Computed binders for a bacterial DUF1330 domain-containing protein

The target is a bacterial DUF1330 domain-containing protein, and the binder is an 84-residue minibinder.

Target sequence: MSSAYIIASVTVTNPEQYEDYRRLSTQAMQVHGAEVCVRGGRVEVLEGDWNPGRTVVLKFPTMEAARAFYESAEYQQAKAARLGAAVMRMVCVEGV

Starting binder sequence: DKEKVKILSKMIKIVEAMQIIVIKAEFAVEKDKKLDKAEKKERLNFLKKQFTALSKIEDALQKAKVKAERKVDKEEKKKKKNHN

Modelled complex:
């Protein structure tokens, strides 16, 4: 029984445009049953030369569900909306 | 101040739940066969503005929560230094 997590590091470069992404991605999360574990909470770097910035962690029941969310029409619409509004680093990680 | 962090966390969850209600209202408008295209656009634009307003409230609550969390950290550092 392995959960999966989408972990994103976001730097917002156009806040007004980014609001469209926030709305559309929330729609996609609702449609695809994403569990929001972290969405812009405090980030404290404990070690390493990196700055993740705004951090989002979404939990899914499986790696396949997480991938299906990312590849979905709903999320891809959201991704198109953030073009030029954010620098996004995103991974999908299998849990235990 | 730990109480303040707990209250702000609950308020953030309430705002997120309100945004889900707005999303469900958008789904209902899209499915409503009684509305023409212009009426749907007008109602969806209104709901989009409500979602954005809720997003701004959440951003403010997150900032206040970060401030409260830092104050709790300071208080915990003081207690650790006074360990007799």
């Amino acid at each position: 029984m392995s959960s999966a997590y989408i972990i994103a590091s976001v730097t917002v470069t156009n806040p007004e445009q980014y609001e469209d992404y926030r709305r559309l991605s929330t729609q996609a999360m609702q449609v695809h049953g994403a569990e929001v574990c972290v969405r812009g909470g405090r980030v404290e770097v404990l070690e390493g030369d990196w700055n993740p910035g705004r951090t989002v962690v979404l939990k899914f029941p499986t790696m396949e569900a997480a991938r299906a969310f990312y590849e979905s029409a709903e999320y891809q619409q959201a991704k198109a909306a953030r073009l030029g509004a954010a620098v996004m680093r995103m991974v999908c990680v299998e849990g235990v | 101040d730990k109480e303040k962090v707990k209250i702000l966390s609950k308020m953030i969850k309430i705002v997120e739940a309100m945004q889900i209600i707005v999303i469900k209202a958008e789904f209902a408008v899209e499915k409503d066969k009684k509305l023409d295209k212009a009426e749907k656009k007008e109602r969806l634009n209104f709901l989009k503005k409500q979602f954005t307003a809720l997003s701004k409230i959440e951003d403010a609550l997150q900032k206040a929560k970060v401030k409260a969390e830092r104050k709790v950290d300071k208080e915990e550092k003081k207690k650790k230094k006074n360990h007799n």

Every structure here is a model, and every verdict on binding comes from a predicted interface score, not from an experiment.

The first mutant carries E26Q + K48L. On helix 1 of the binder, E26 hydrogen-bonds to the target's Q27; on helix 2, K48 forms a salt bridge with the target's D20 and packs against its R23, although two positive charges sit close together there. The mutant underperforms the starting design in silico, and the model finds no dependable placement for either new side chain. Leucine cannot pair with D20, which may contribute, but the two substitutions are not separated. The starting design is kept.

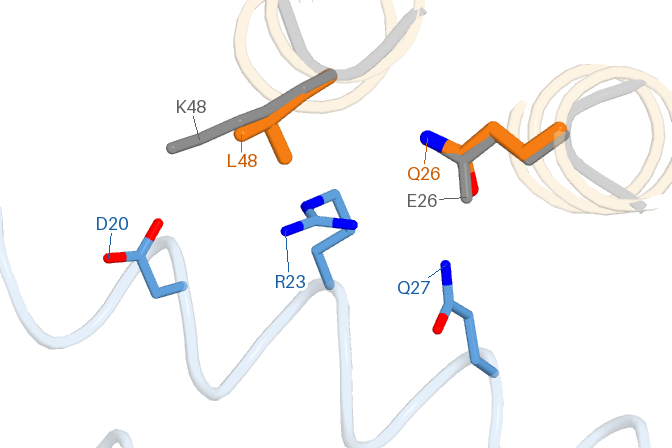
E26Q + K48L laid onto the earlier design's pose, with the old side chains in gray, the new ones in orange and the target's D20, R23 and Q27 in blue. The close-ups each come from a single predicted structure, whose polar contacts are dashed; a bond that most other predictions lack is treated as absent in the text.

The next mutant tests position 26 alone with E26R, replacing the acid that hydrogen-bonds to the target's Q27 with a base. The modelled interaction gets weaker, and the pose of R26 cannot be trusted. A likely reason is charge: the target's R22 and R23 are nearby, so a positive side chain is poorly suited here. The starting design remains the best so far.

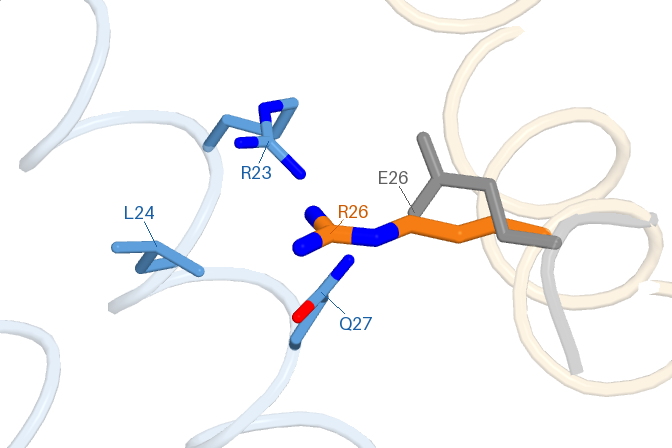
E26R laid onto the earlier design's pose, with the target's R23, L24 and Q27.

E69Q is a gentler change on helix 2. E69 packs against the target's R42 and forms a salt bridge with it; glutamine is similar in size but uncharged. The predicted outcome is level with the best design so far, so the substitution is not carried forward. Q69 still packs against R42 but has no salt bridge, which suggests that this particular charge pair adds little.

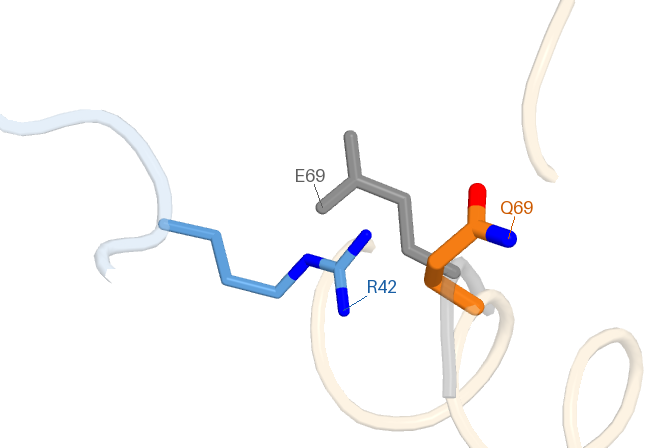
E69Q beside the target's R42.

The next mutant makes three substitutions on helix 2: F51I + S55D + E69D. F51 packs against the target's R22, R23 and T26, S55 packs against R22, and E69 both packs against and pairs with R42. There is a predicted loss, with no reliable pose for the three new residues. Isoleucine gives up the aromatic ring that F51 offers two arginines, a plausible cost, but the loss cannot be assigned to any one change. The starting design stands.

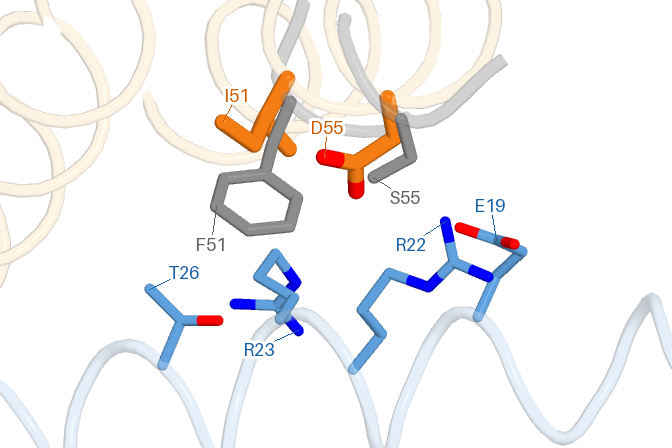
F51I + S55D laid onto the earlier design's pose, with the target's E19, R22, R23 and T26.

I23Y + R70K comes next. I23, on helix 1, packs against the target's T26 and Q27, while R70, on helix 2, only grazes R42. The mutant ranks below the best design so far, and neither new residue is placed with confidence. Tyrosine is much bulkier than isoleucine and may not fit beside T26 and Q27, whereas R70K keeps the positive charge. Still, the pair was tested only together, and neither is kept.

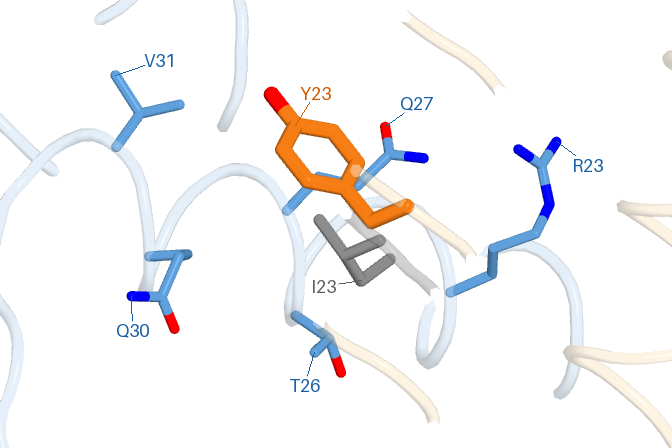
I23Y near the target's R23, T26, Q27, Q30 and V31.

K48D + D73L alters two charged positions on helix 2. K48 pairs with the target's D20 and packs against R23; D73 forms a salt bridge with R42. In silico this mutant loses to the best design so far, and its new contacts cannot be read reliably. The chemistry offers two possible reasons: D48 would put a negative charge near D20, and L73 cannot pair with R42. The result does not say which matters more, and the starting design is retained.

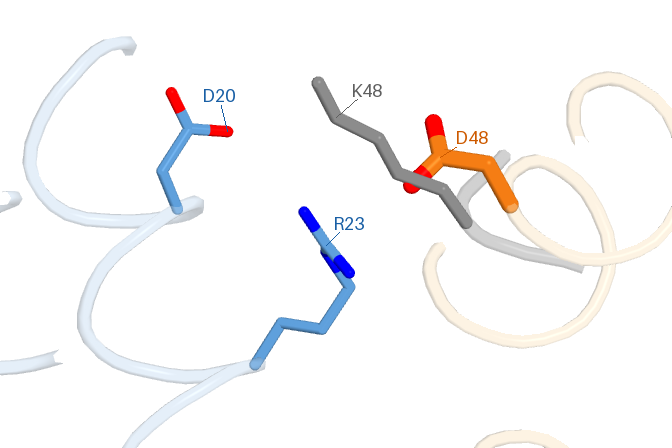
K48D near the target's D20 and R23.

F27L trims an aromatic side chain on helix 1 that packs against the target's V31. The prediction barely distinguishes the mutant from the best design so far, which stays in place. L27 still packs against V31, although I20 elsewhere on helix 1 no longer packs against the target's Q30. Leucine is also hydrophobic, which probably explains why it can stand in for phenylalanine here.

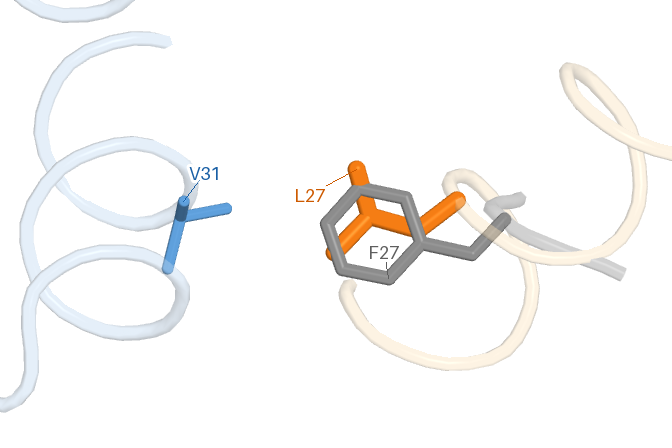
F27L beside the target's V31.

E16Y changes a helix 1 residue that has no steady contact with the target. The mutant outperforms the best design so far in silico and replaces it. Y16 now packs against the target's R39, and the binder's E58 gains a salt bridge with R22. The larger, aromatic side chain probably helps by giving R39 a surface to pack against, where the glutamate made no lasting contact.

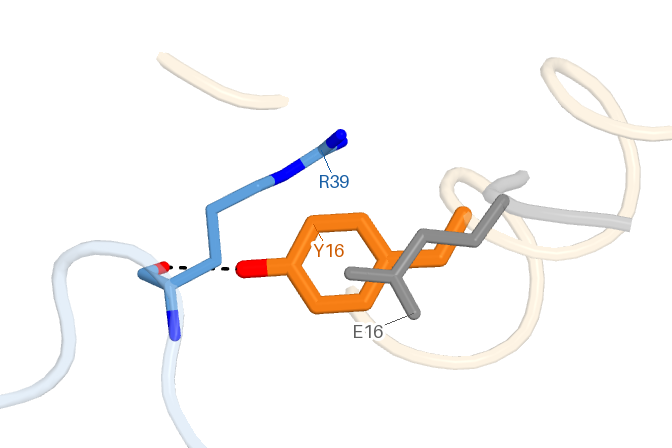
E16Y beside the target's R39.

With Y16 in place, K48Q returns to helix 2. In this design K48 packs against the target's R23 despite their like charges. The modelled interaction is essentially unchanged, so lysine stays. Q48 keeps the packing and removes the repulsion, while E69 loses its salt bridge with R42. Perhaps relief in one place offsets loss in the other; the contacts do not settle it.

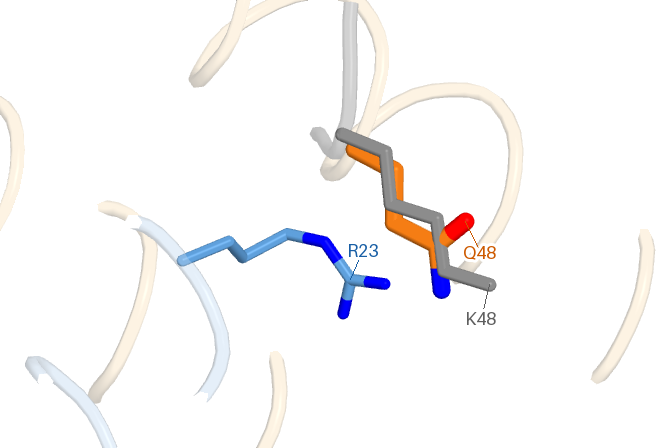
K48Q beside the target's R23.

I23V + A64E + V66T combines a small trim on helix 1 with two substitutions on helix 2. I23 packs against the target's Q27 and Q30; neither A64 nor V66 makes a steady contact. The result is a predicted gain, and all three changes are carried forward. V23 packs against T26 as well as Q27 and Q30, T66 now packs against R42, and E64 still touches nothing steadily. The added packing is a reasonable explanation, but the gain belongs to the set.

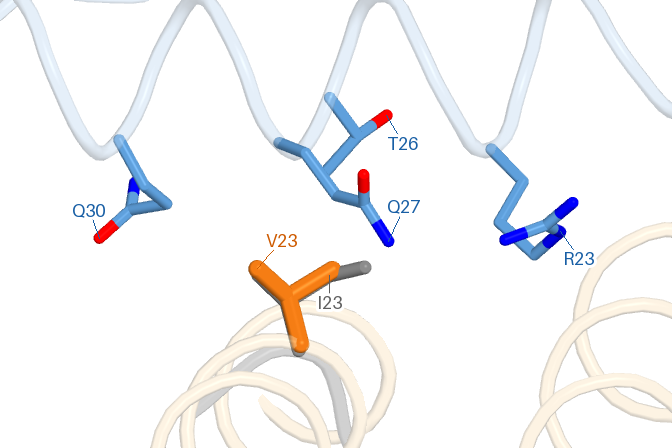
I23V near the target's R23, T26, Q27 and Q30.

E58L replaces a helix 2 glutamate that forms a salt bridge with the target's R39. The modelled interaction gets weaker, and the substitution is dropped. L58 has no steady contact, and the binder's Q19 loses its hydrogen bond to R39. T52 gains packing against the target's E19, and D59 no longer sits close to that like charge, yet neither shift makes up the difference. Leucine has no charge to offer R39, the likeliest reason for the loss.

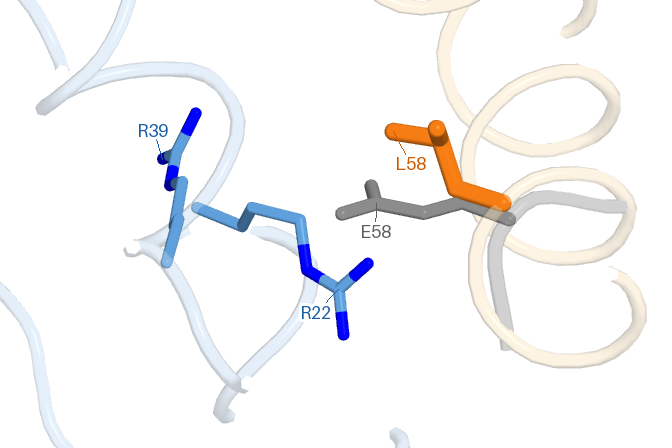
E58L near the target's R22 and R39.

I20Y enlarges a helix 1 side chain that packs against the target's Q30. This mutant moves ahead of the best design so far in the predictions, and Y20 is kept. The tyrosine packs against T26, M29 and Q30, and its side chain hydrogen-bonds to the backbone of the target's A34. E69 loses its packing against R42, apparently at little cost. Tyrosine probably succeeds by combining a broad ring with a polar hydroxyl.

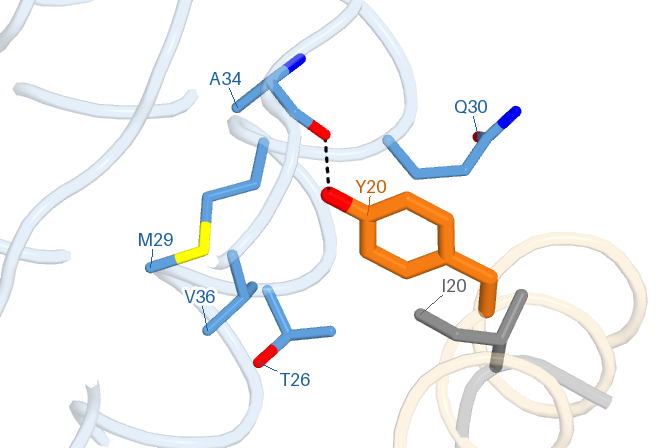
I20Y near the target's T26, M29, Q30, A34 and V36.

F27Y + E58A touches both helices. F27 packs against the target's Q27 and V31, and E58 forms salt bridges with R22 and R39. The predicted loss is large, and the best design so far is unchanged. Neither Y27 nor A58 holds a steady contact; Q19 and Q62 lose their hydrogen bonds to R39, while Q62 gains packing against G41. Alanine cannot replace the charge of E58, a likely contributor, though the pairing leaves the share of F27Y open.

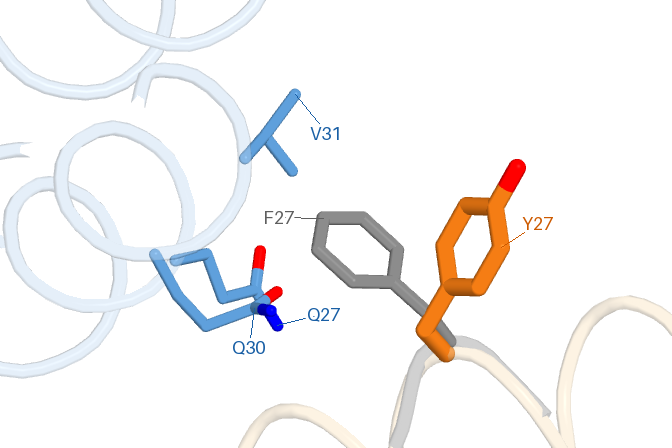
F27Y near the target's Q27, Q30 and V31.

F27D puts an acid where phenylalanine packs against the target's Q27 and V31. The mutant comes out about even with the best design so far and is not adopted. D27 merely brushes Q27, and the neighboring E26 loses its hydrogen bond to the same target residue. The contacts do not explain why so much can go without a predicted penalty, but they suggest that the ring of F27 contributes little.

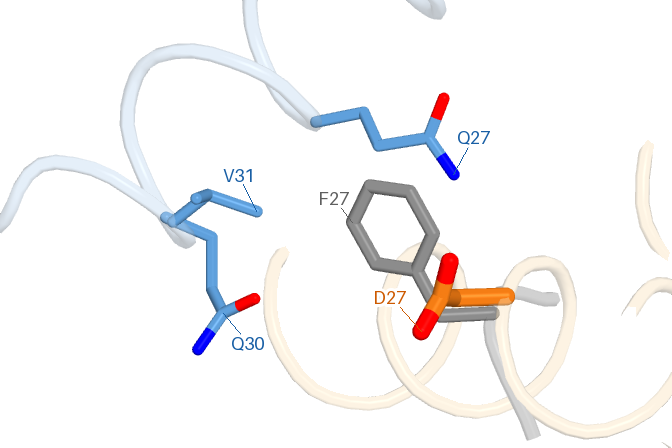
F27D near the target's Q27, Q30 and V31.

Y16H + Q19M alters two helix 1 residues that meet the target's R39. Y16 packs against V36 and R39, and Q19 hydrogen-bonds to R39. The mutant underperforms in silico, so both originals stay. H16 keeps only the R39 packing, M19 makes slight contact with T26 and R39, and E58 loses its salt bridge with R39. S55 and E69 gain packing against R22 and R42, without rescuing the result. Methionine cannot replace glutamine's hydrogen bond, which may be part of the cost.

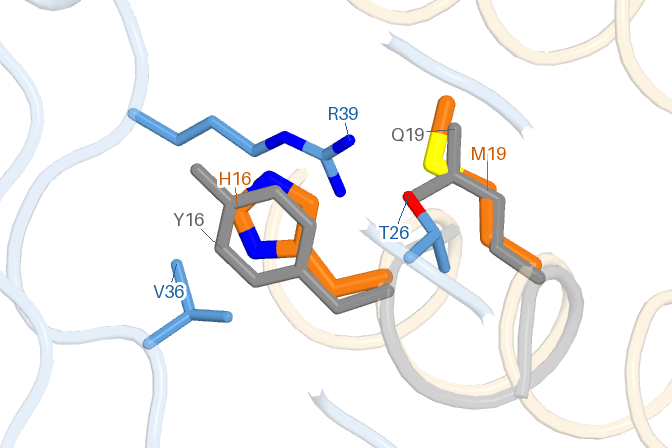
Y16H + Q19M near the target's T26, V36 and R39.

V23N + E26Q + S55D spans both helices. V23 packs against the target's T26, Q27 and Q30; E26 packs against and pairs with R23 and hydrogen-bonds to Q27; S55 lightly touches E19 and R22. The modelled interaction becomes far weaker, and no new contact can be read with confidence. Losing the charge that pairs with R23 is a plausible cause, as is placing polar asparagine where valine packs, but the three effects remain tangled. The best design so far is kept.

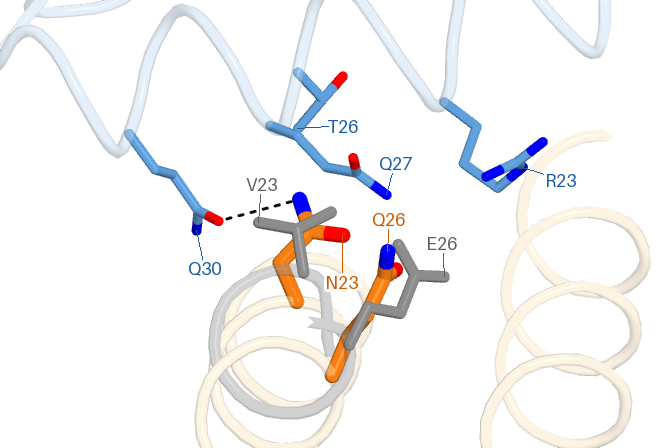
V23N + E26Q near the target's R23, T26, Q27 and Q30.

Y16L + Q19M + D59E again changes the residues facing R39, along with a helix 2 acid. Y16 packs against the target's V36 and R39, Q19 hydrogen-bonds to R39, and D59 forms a salt bridge with R22. The mutant falls far behind the best design so far, and its interface is not modelled reliably. Leucine lacks the aromatic ring of Y16 and methionine the hydrogen bond of Q19, while D59E preserves charge; even so, no single substitution can be blamed.

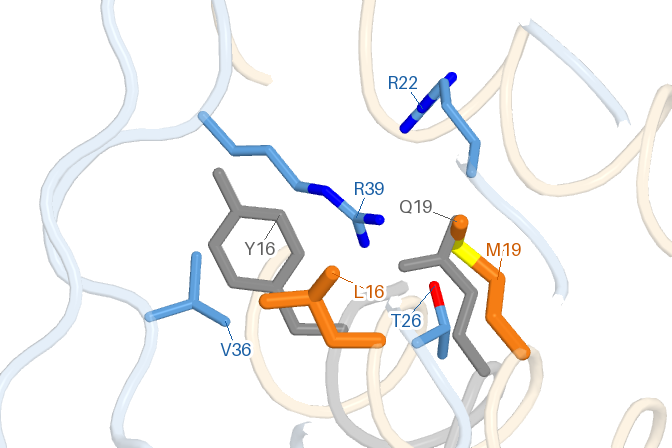
Y16L + Q19M near the target's R22, T26, V36 and R39.

F27L + R70I revisits position 27 and changes a helix 2 arginine. F27 packs against the target's Q27 and V31, while R70 sits near R42, positive beside positive. The pair brings a predicted gain and is carried forward. L27 keeps its packing against Q27 but not V31, I70 hardly meets R42, and E69 loses its salt bridge there. Removing the like charge at position 70 may be what helps, though the two changes were not separated in this design.

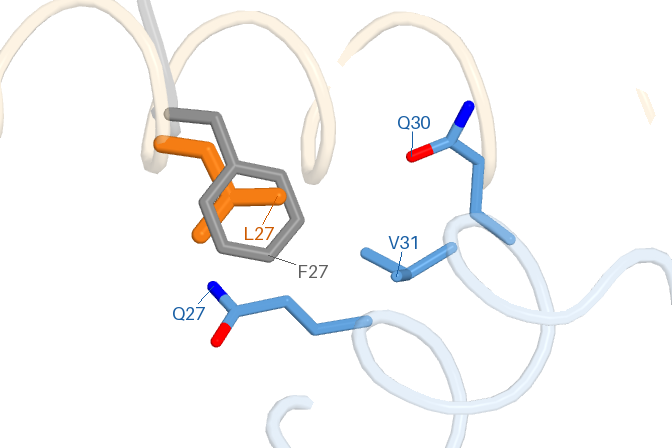
F27L near the target's Q27, Q30 and V31.

The best design overall is therefore this last one, carrying E16Y, I20Y, I23V, F27L, A64E, V66T and R70I. It is predicted to bind far more strongly than the starting design, with a confidently modelled interface.

Final binder sequence: DKEKVKILSKMIKIVYAMQYIVVKAELAVEKDKKLDKAEKKERLNFLKKQFTALSKIEDALQKEKTKAEIKVDKEEKKKKKNHN

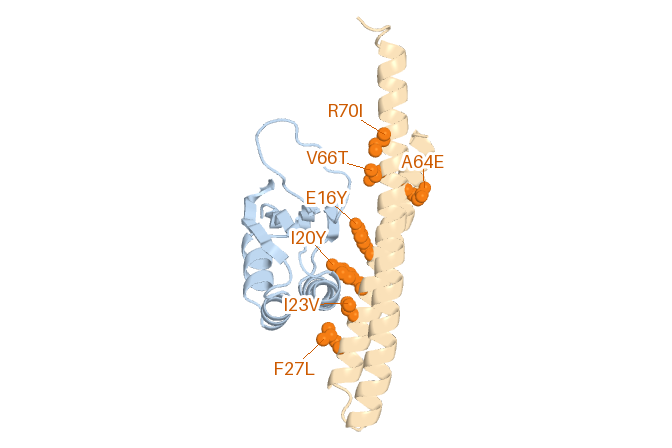
The whole final complex, with the target in pale blue, the binder in pale orange and the side chains that differ from the start as orange spheres.

What this target wants, as far as the predictions show, is a binder that answers its arginines with acids and aromatic rings. The clearest charged position is 58, where glutamate pairs with R22 and R39 and leucine alone brings a loss. Position 26 also favors glutamate, facing R23 and Q27: arginine alone is worse, and glutamine appears only in losing combinations. D59 and D73 pair with R22 and R42, but their replacements were tested only alongside other changes.

On helix 1, tyrosine is favored at 16, against V36 and R39, and at 20, against T26, M29, Q30 and the backbone of A34. Each brought a gain on its own. Position 23 seems to suit a compact hydrophobic side chain such as valine, with tyrosine and asparagine appearing only in losing sets. Q19's hydrogen bond to R39 and F51's packing against R22, R23 and T26 look worth keeping, though neither was tested alone.

Other positions are more forgiving. Position 27 accepts leucine or even aspartate without a predicted loss, position 48 accepts glutamine, and position 69 accepts glutamine. Near R42, threonine at 66 and isoleucine at 70 both belong to winning combinations, so their separate value is unproven. The predictions favor avoiding added positive charge beside R22 and R23, and avoiding the loss of an acid that pairs with an arginine, above all at position 58.